# Side-chain swaps in a nanobody against a DUF433 protein

The target is a bacterial DUF433 domain-containing protein.

Target sequence: MVTTGSGSELIVRKPRVQGGEPVIRGTRVPVRSIVIATQEYDGDLARVAHAFTIDEAAVRAALAYYERHTADIDRSIWEHEQAALS

Starting nanobody, numbered sequentially like the target: QVQLQESGGGLVQAGGSLRLSCAASGSTFNIFRMGWYRQAPGKQRELVAHSARVRRPKYADSVKGRFTISRDNAKNTVYLQMNSLKPEDTAVYYCNATDFDSSGEEYDYWGQGTQVTVSS

This is the structural model for those sequences.
């Protein structure tokens, strides 16, 4: 299980990780994926955490990030759906 | 691994209807989205419709109002009801299913495709 550190910023952007998308610190798991999985798994945060091998705290941090950046994350979801067409 | 088995394709006259089915089997626990893509000769494969477990279905503009996607999550099966078919709907229709890997990447599974031919 990947921990996200001792209480500093849990959501970070790194240029070479997921094209600069916001991710859980120390992982490649983007907020986009956590948002989709949370919706699709009926809000079962433990299931989401298990699927991505992260703490539930990290899942909650990603969801809090989404609340503050809803349009940005929704756009990223849309963009990835278009790119997955190929 | 996930295997997708498509059925329901065929030849139909313009204005007619077909219903496509696709059953997923294997390691299906994490599949969150299923859908249909199509590819006509000489064209790129395009999204027709997809449906997640919870999120609202999405359709290509060209099929809205004529095609309806539905899922039976207990059977891991997706359906595409195609009404008011037009010659331009002629294509190979591919079933698609998507899960997440542990690094948060989406992984797509594809069926072999089923031919739909709409004659005038």
């Amino acid at each position: 299980m990947v921990t996200t550190g001792s209480g500093s910023e849990l959501i970070v952007r790194k240029p070479r990780v997921q094209g600069g998308e916001p991710v859980i610190r120390g992982t490649r798991v983007p907020v986009r994926s956590i948002v989709i999985a949370t919706q699709e798994y009926d809000g079962d945060l433990a299931r989401v955490a298990h699927a991505f091998t992260i703490d539930e705290a990290a899942v909650r941090a990603a969801l809090a990030y989404y609340e503050r950046h809803t349009a940005d994350i929704d756009r990223s979801i849309w963009e990835h759906e278009q790119a997955a067409l190929s | 691994q996930v295997q997708l088995q498509e059925s329901g394709g065929g030849l139909v006259q313009a204005g007619g209807s077909l219903r496509l089915s696709c059953a997923a089997s294997g390691s299906t626990f994490n599949i969150f989205r299923m859908g249909w893509y199509r590819q006509a000769p000489g064209k790129q494969r395009e999204l027709v419709a997809h449906s997640a477990r919870v999120r609202r279905p999405k359709y290509a503009d060209s099929v809205k109002g004529r095609f309806t996607i539905s899922r039976d999550n207990a059977k891991n099966t997706v359906y595409l009801q195609m009404n008011s078919l037009k010659p331009e709907d002629t294509a190979v229709y591919y079933c698609n299913a998507t899960d997440f890997d542990s690094s948060g990447e989406e992984y797509d599974y594809w069926g072999q495709g089923t031919q739909v031919t709409v004659s005038s």

Every structure and outcome here comes from computational prediction, and none has been confirmed by experiment.

## Trial 1: R53→N/S103→Y

We begin with binder R53, in CDR2, which hydrogen-bonds to target E40 and forms a salt bridge with target D42. Binder S103, in CDR3, only grazes the target's loops.

Swapping them for asparagine and tyrosine is predicted to impair binding. The variant has no reliable pose to inspect, but asparagine cannot make a salt bridge, which may contribute.

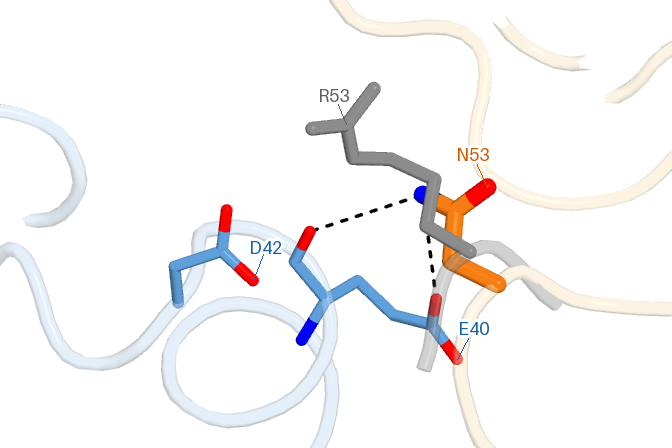
R53→N beside target E40 and D42, with the old side chain gray, the new one orange and target residues blue. Here and below, any dashes link polar atoms that lie close in one sampled model; some don't hold up in repeat predictions, and the text doesn't count them.

## Trial 2: H50→Y/V54→Y

Staying in CDR2, binder H50 brushes target E81, while V54 rests against target Q39 and E40.

The pair of tyrosines is predicted to impair binding. Their placement is uncertain, so we cannot tell which is the poorer fit.

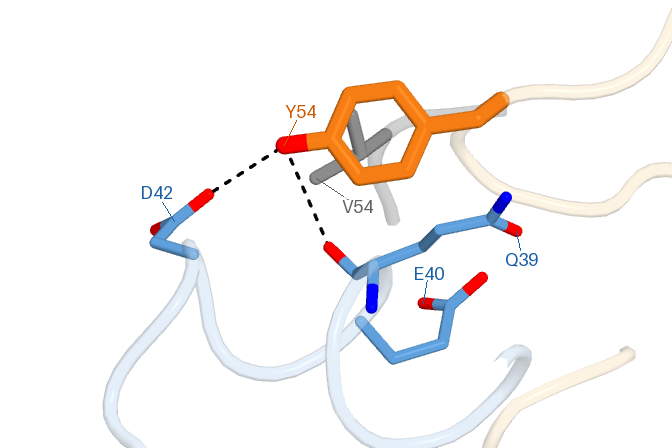
V54→Y with target Q39, E40 and D42.

## Trial 3: N30→Y/F32→M

Now to CDR1. Binder N30 makes a backbone hydrogen bond with target Y41, and F32 lies against target I36 and E40.

Predicted binding suffers, and no clear pose emerges. Flexible methionine may be a poor substitute for a flat ring on this helix, though the new tyrosine could also be responsible.

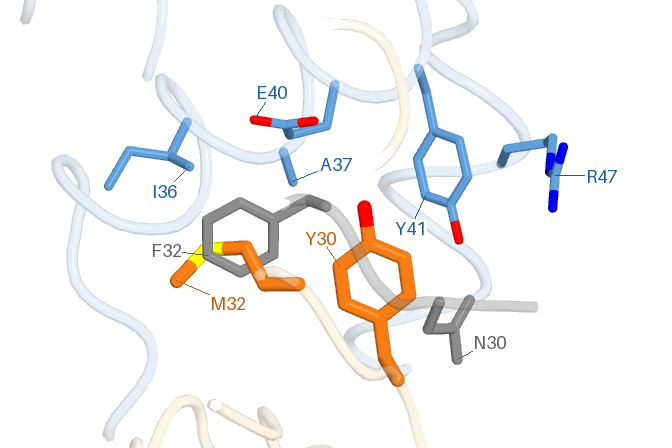
N30→Y/F32→M among target I36, A37, E40, Y41 and R47.

## Trial 4: D101→N/S103→P

Both CDR3 positions make only light contact: D101 with target F52, and S103 with target Q18 and R28 through P30.

This combination is predicted to impair binding severely. We have no trustworthy pose, but proline restricts the backbone and might distort the neighboring contacts.

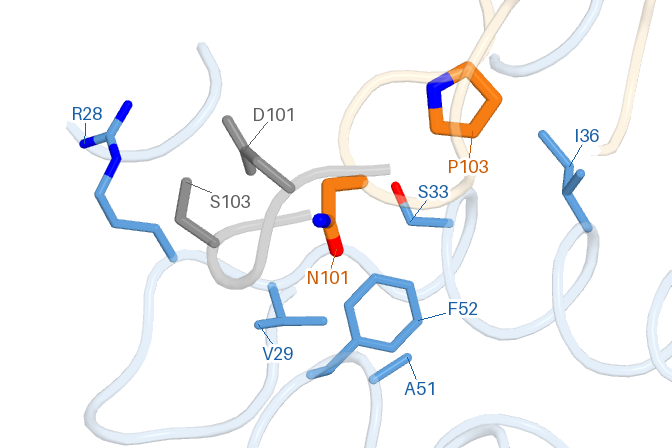
D101→N/S103→P laid onto the incumbent's pose, near target R28, V29, S33, I36, A51 and F52.

## Trial 5: R53→A/G104→L

Alanine replaces the arginine that engages target E40 and D42. Leucine replaces binder G104, whose backbone hydrogen-bonds to target S33.

Here the prediction is a large impairment, without a dependable pose. Plausibly, alanine gives up the salt bridge while leucine crowds a close backbone approach.

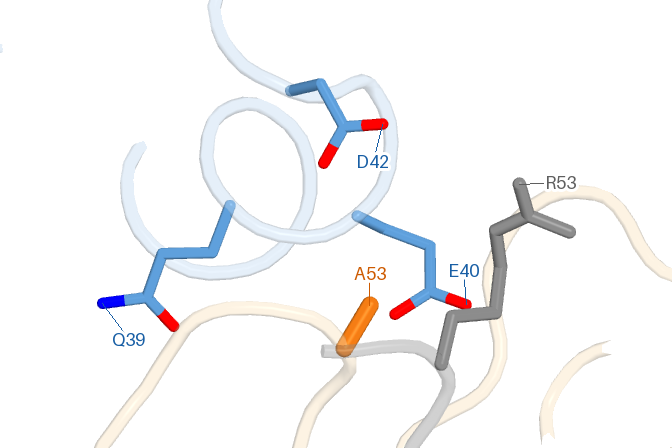
R53→A with target Q39, E40 and D42.

## Trial 6: F32→R/R55→K

Binder F32 covers target I36 and E40, and R55 hydrogen-bonds to target Q39.

These swaps are predicted to impair binding, and the geometry is unresolved. Arginine may suit nonpolar I36 poorly, and lysine offers fewer hydrogen-bonding options than arginine.

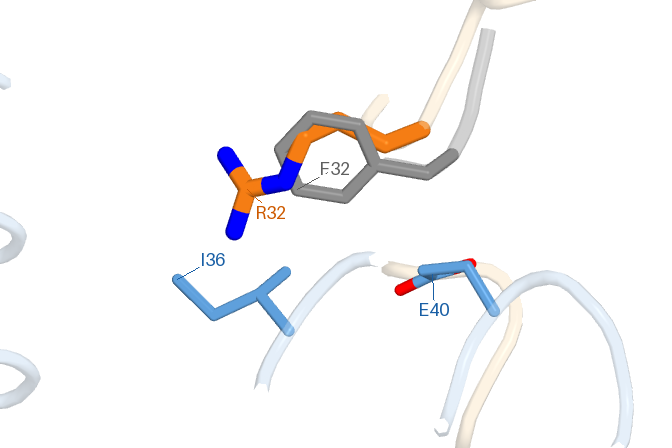
F32→R next to target I36 and E40.

## Trial 7: N30→R/G104→N

Both original residues make backbone hydrogen bonds, N30 with target Y41 and G104 with target S33.

The variant is predicted to impair binding sharply and cannot be placed with confidence. Both replacements of G104 have accompanied large losses, suggesting little room for a side chain, although neither was tested alone.

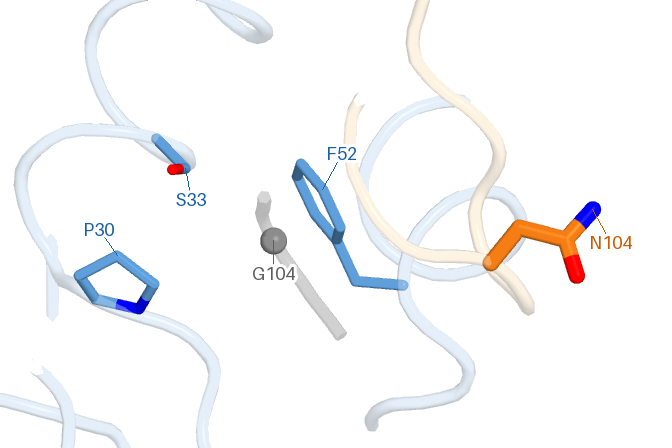
G104→N laid onto the incumbent's pose, near target P30, S33 and F52.

## Trial 8: A52→L/R53→K

Binder A52 just reaches target E40, and next door is R53, with its bonds to target E40 and D42.

Binding is predicted to weaken, again with an uncertain pose. Lysine keeps the charge, so arginine's reach and shape may matter too, unless the leucine is to blame.

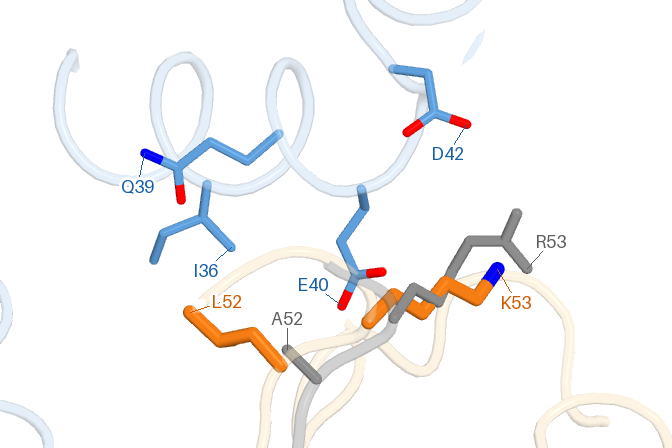
A52→L/R53→K with target I36, Q39, E40 and D42.

## Trial 9: F29→W/K58→L

In CDR1, F29 leans against target R47 and makes a backbone hydrogen bond with it. In CDR2, K58 forms a salt bridge with target E81.

Together, the swaps are predicted to improve binding, and this variant becomes the incumbent. W29 keeps its contacts with R47, while L58 merely brushes target E81 and Q82. The larger ring may cover the arginine better, and the salt bridge appears dispensable, but we cannot divide the credit.

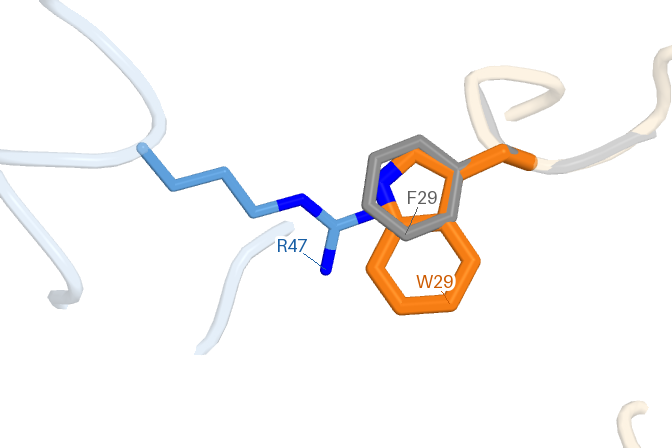
F29→W against target R47.

## Trial 10: L58→F/D101→E/S102→H

All these binder residues touch lightly: L58 near target E81 and Q82, D101 near target A51 and F52, and S102 near target V29 and A51 through T53.

Enlarging them together is predicted to impair binding. Crowding is possible, but without a credible pose the cause stays open.

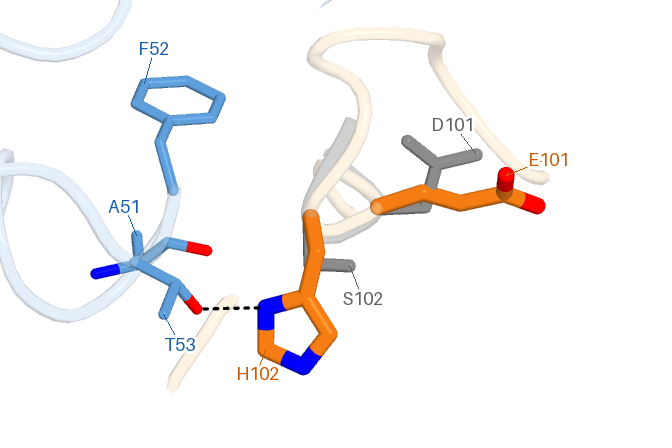
D101→E/S102→H near target A51, F52 and T53.

## Trial 11: A52→F/D101→T

In the incumbent, binder A52 sits against target E40, and D101 skims target A51 and F52.

Predicted binding improves, so we carry both swaps forward. The new residues touch the same partners, leaving the gain unexplained by contacts alone. Phenylalanine may cover more of E40, and threonine removes a charge beside nonpolar target residues.

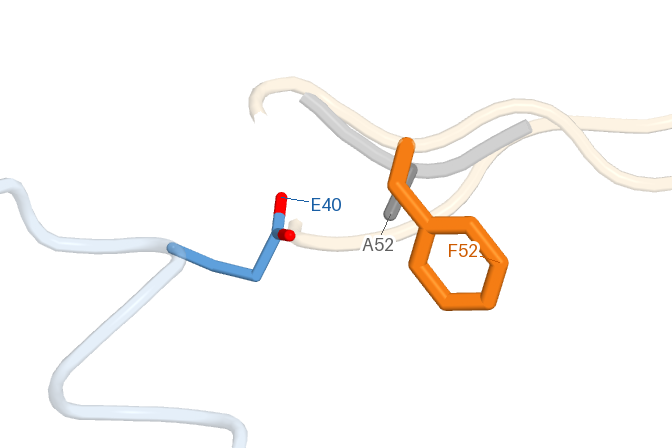
A52→F beside target E40.

## Trial 12: V54→H/D99→N/S102→E

Binder V54 contacts target Q39 and E40. D99 has no lasting partner, and S102 grazes the target around T53.

This set is predicted to improve binding and gives us a new incumbent. H54 keeps the backbone bond to E40 and adds a hydrogen bond to target D42, while E102 hydrogen-bonds to T53. N99 remains free, and elsewhere W29 settles against target A51. The longer polar side chains probably help by reaching partners their predecessors could not.

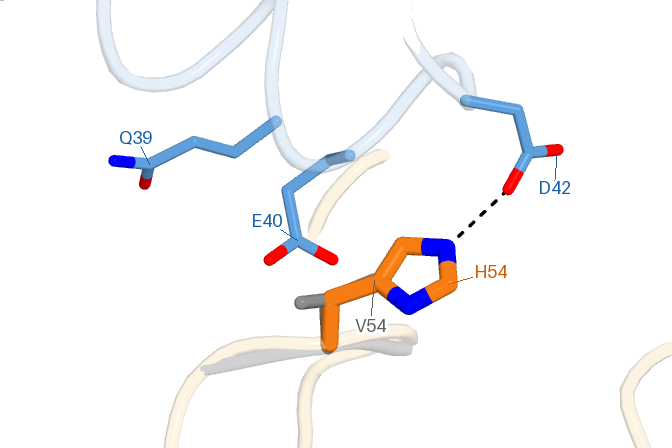
V54→H with target Q39, E40 and D42.

## Trial 13: F52→W/L58→F

Binder F52 rests against target E40, and L58 now lies against target E81.

The bulkier pair is predicted to impair binding. W52 extends to E81 and F58 shifts to target L85, but binder R55 loses its backbone bond and packing with E40. The added bulk may push CDR2 out of its fit.

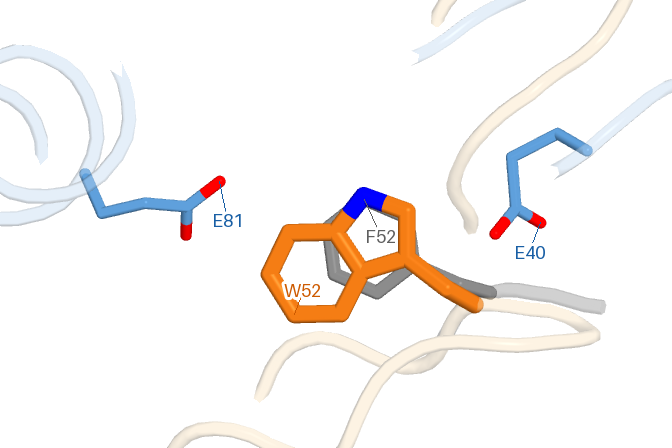
F52→W with target E40 and E81.

## Trial 14: R53→Y/F100→W

Binder R53 engages target E40 and D42. F100, in CDR3, nestles among target S33, I36, A37 and F52.

A large impairment of binding is predicted. W100 keeps those neighbors and adds target Y41, while Y53 loses the D42 salt bridge and the hydrogen bond to E40's backbone. Those losses are a likely cause, though tryptophan may also be too large.

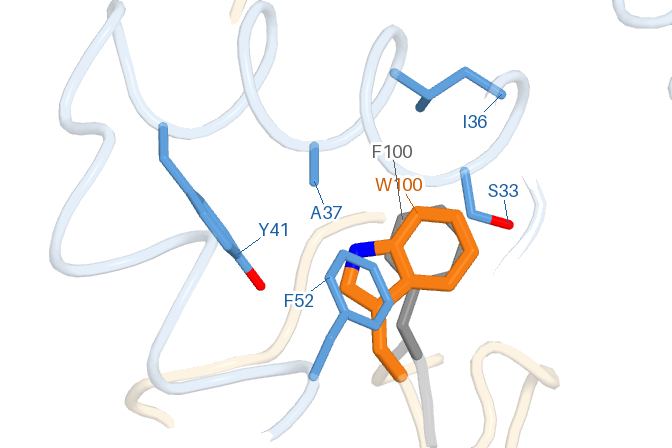
F100→W among target S33, I36, A37, Y41 and F52.

## Trial 15: L58→R/E102→M

Binder L58 lies against target E81, and E102 hydrogen-bonds to target T53.

These swaps are predicted to impair binding markedly. R58 forms a salt bridge with E81, but M102 makes only glancing contact, and binder R55 loses its hydrogen bond to target Q39 and its packing against E40. The salt bridge apparently cannot repay those losses.

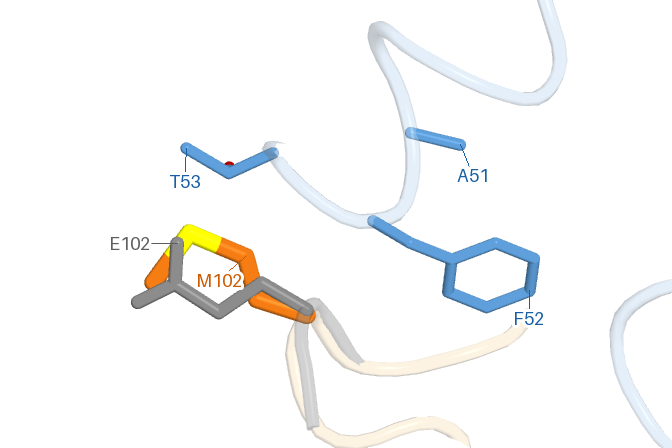
E102→M near target A51, F52 and T53.

## Trial 16: W29→D/R53→Y/S103→L

Binder W29 now spreads across target R47, H50 and A51. R53 holds target E40 and D42, and S103 brushes the loops around target R28.

Predicted binding falls steeply. D29 retains only the backbone bond to R47, with no salt bridge despite the opposite charges. Y53 keeps only a backbone bond to E40, and L103 makes little contact. Stripping side-chain contacts from both CDR1 and CDR2 probably explains the drop.

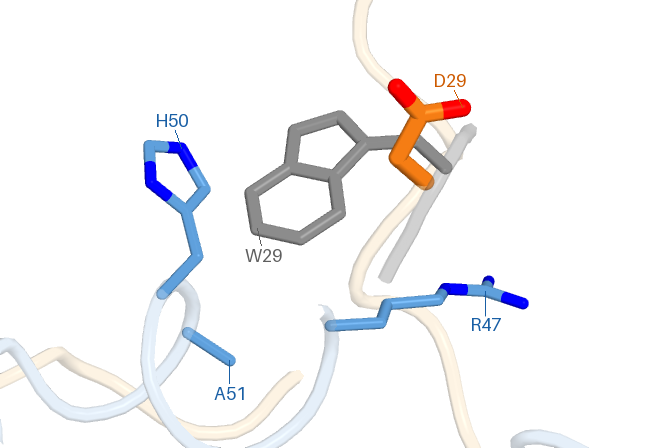
W29→D with target R47, H50 and A51.

## Trial 17: F32→Y/E102→S

This trial adds a hydroxyl to binder F32, beside target I36 and E40, and shortens E102, the partner of target T53.

The result is a predicted impairment. Y32 keeps the same neighbors, and binder E105 gains a hydrogen bond to target Q18. S102 lies against target F52 but misses the T53 bond. As in trial 15, losing that bond may be costly.

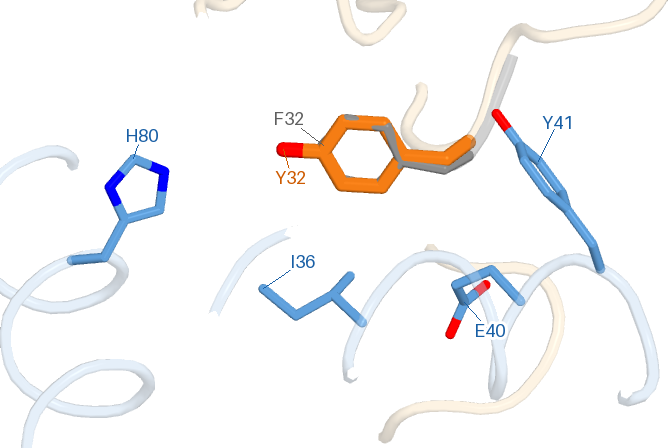
F32→Y among target I36, E40, Y41 and H80.

## Trial 18: H54→V/T101→D

Here we restore two starting residues. Binder H54 bonds to target E40 and D42, while T101 skims target A51 and F52.

The reversion is predicted to impair binding. V54 regains contact with target Q39 but loses D42, and binder R53 loses its hydrogen bond to E40's backbone. D101 touches what threonine did. Histidine may therefore support its neighbor too, although the restored charge could also matter.

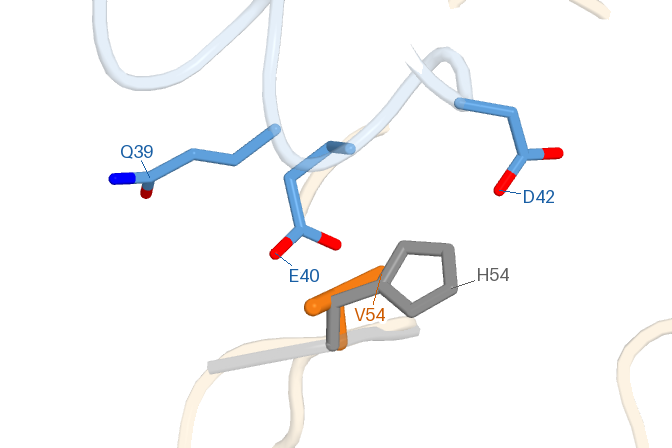
H54→V with target Q39, E40 and D42.

## Trial 19: Y59→F/E106→D

Binder Y59, in CDR2, grazes target L85, and E106, in CDR3, has no consistent partner.

These conservative swaps are predicted to improve binding, and both are kept. F59 makes no persistent contact, whereas D106 rests against target H80 and hydrogen-bonds to it. The shorter side chain probably positions its carboxylate better, though a contribution from F59 cannot be excluded.

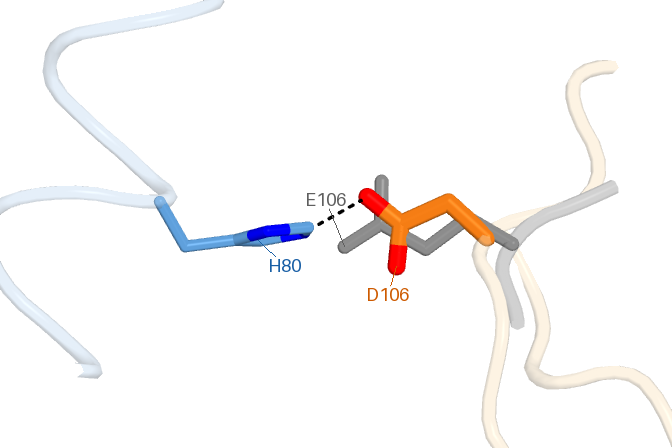
E106→D beside target H80.

## The resulting design

That incumbent is the best design overall, carrying F29→W/A52→F/V54→H/K58→L/Y59→F/D99→N/D101→T/S102→E/E106→D. Its interface is modelled with confidence, and it is predicted to bind far better than the start.

Final sequence: QVQLQESGGGLVQAGGSLRLSCAASGSTWNIFRMGWYRQAPGKQRELVAHSFRHRRPLFADSVKGRFTISRDNAKNTVYLQMNSLKPEDTAVYYCNATNFTESGEDYDYWGQGTQVTVSS

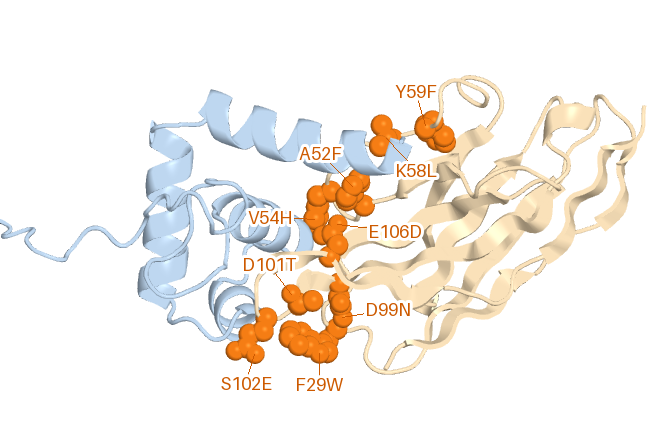
The whole final complex, with the target pale blue, the binder pale orange and side chains that differ from the start as orange spheres.

## What this target wants from a binder

Since the swaps always came in groups, preferences at individual positions are inferences.

At target Q39, E40 and D42, the predictions favor a CDR2 rich in hydrogen-bond donors: R53 for the salt bridge, with H54 and R55 alongside. They also favor aromatic binder residues, with W29 across target R47, H50 and A51, F32 and F52 against target E40, and F100 among target S33, I36, A37 and F52.

In CDR3, the favored binder has carboxylates of the right reach: E102 for target T53, E105 for target R28 and D106 for target H80. G104 lets the backbone approach target S33. On the target's last helix, binder R33 and H50 supply polar partners for E81, while L47 and L58 cover L85.

The predictions argue against replacing binder R53, F32 or G104, putting bulk or proline at 103, or enlarging 52 and 58 beyond phenylalanine and leucine. Nor do they reward charge matching for its own sake: at binder positions 29 and 58, the preferred designs use nonpolar side chains against charged target residues.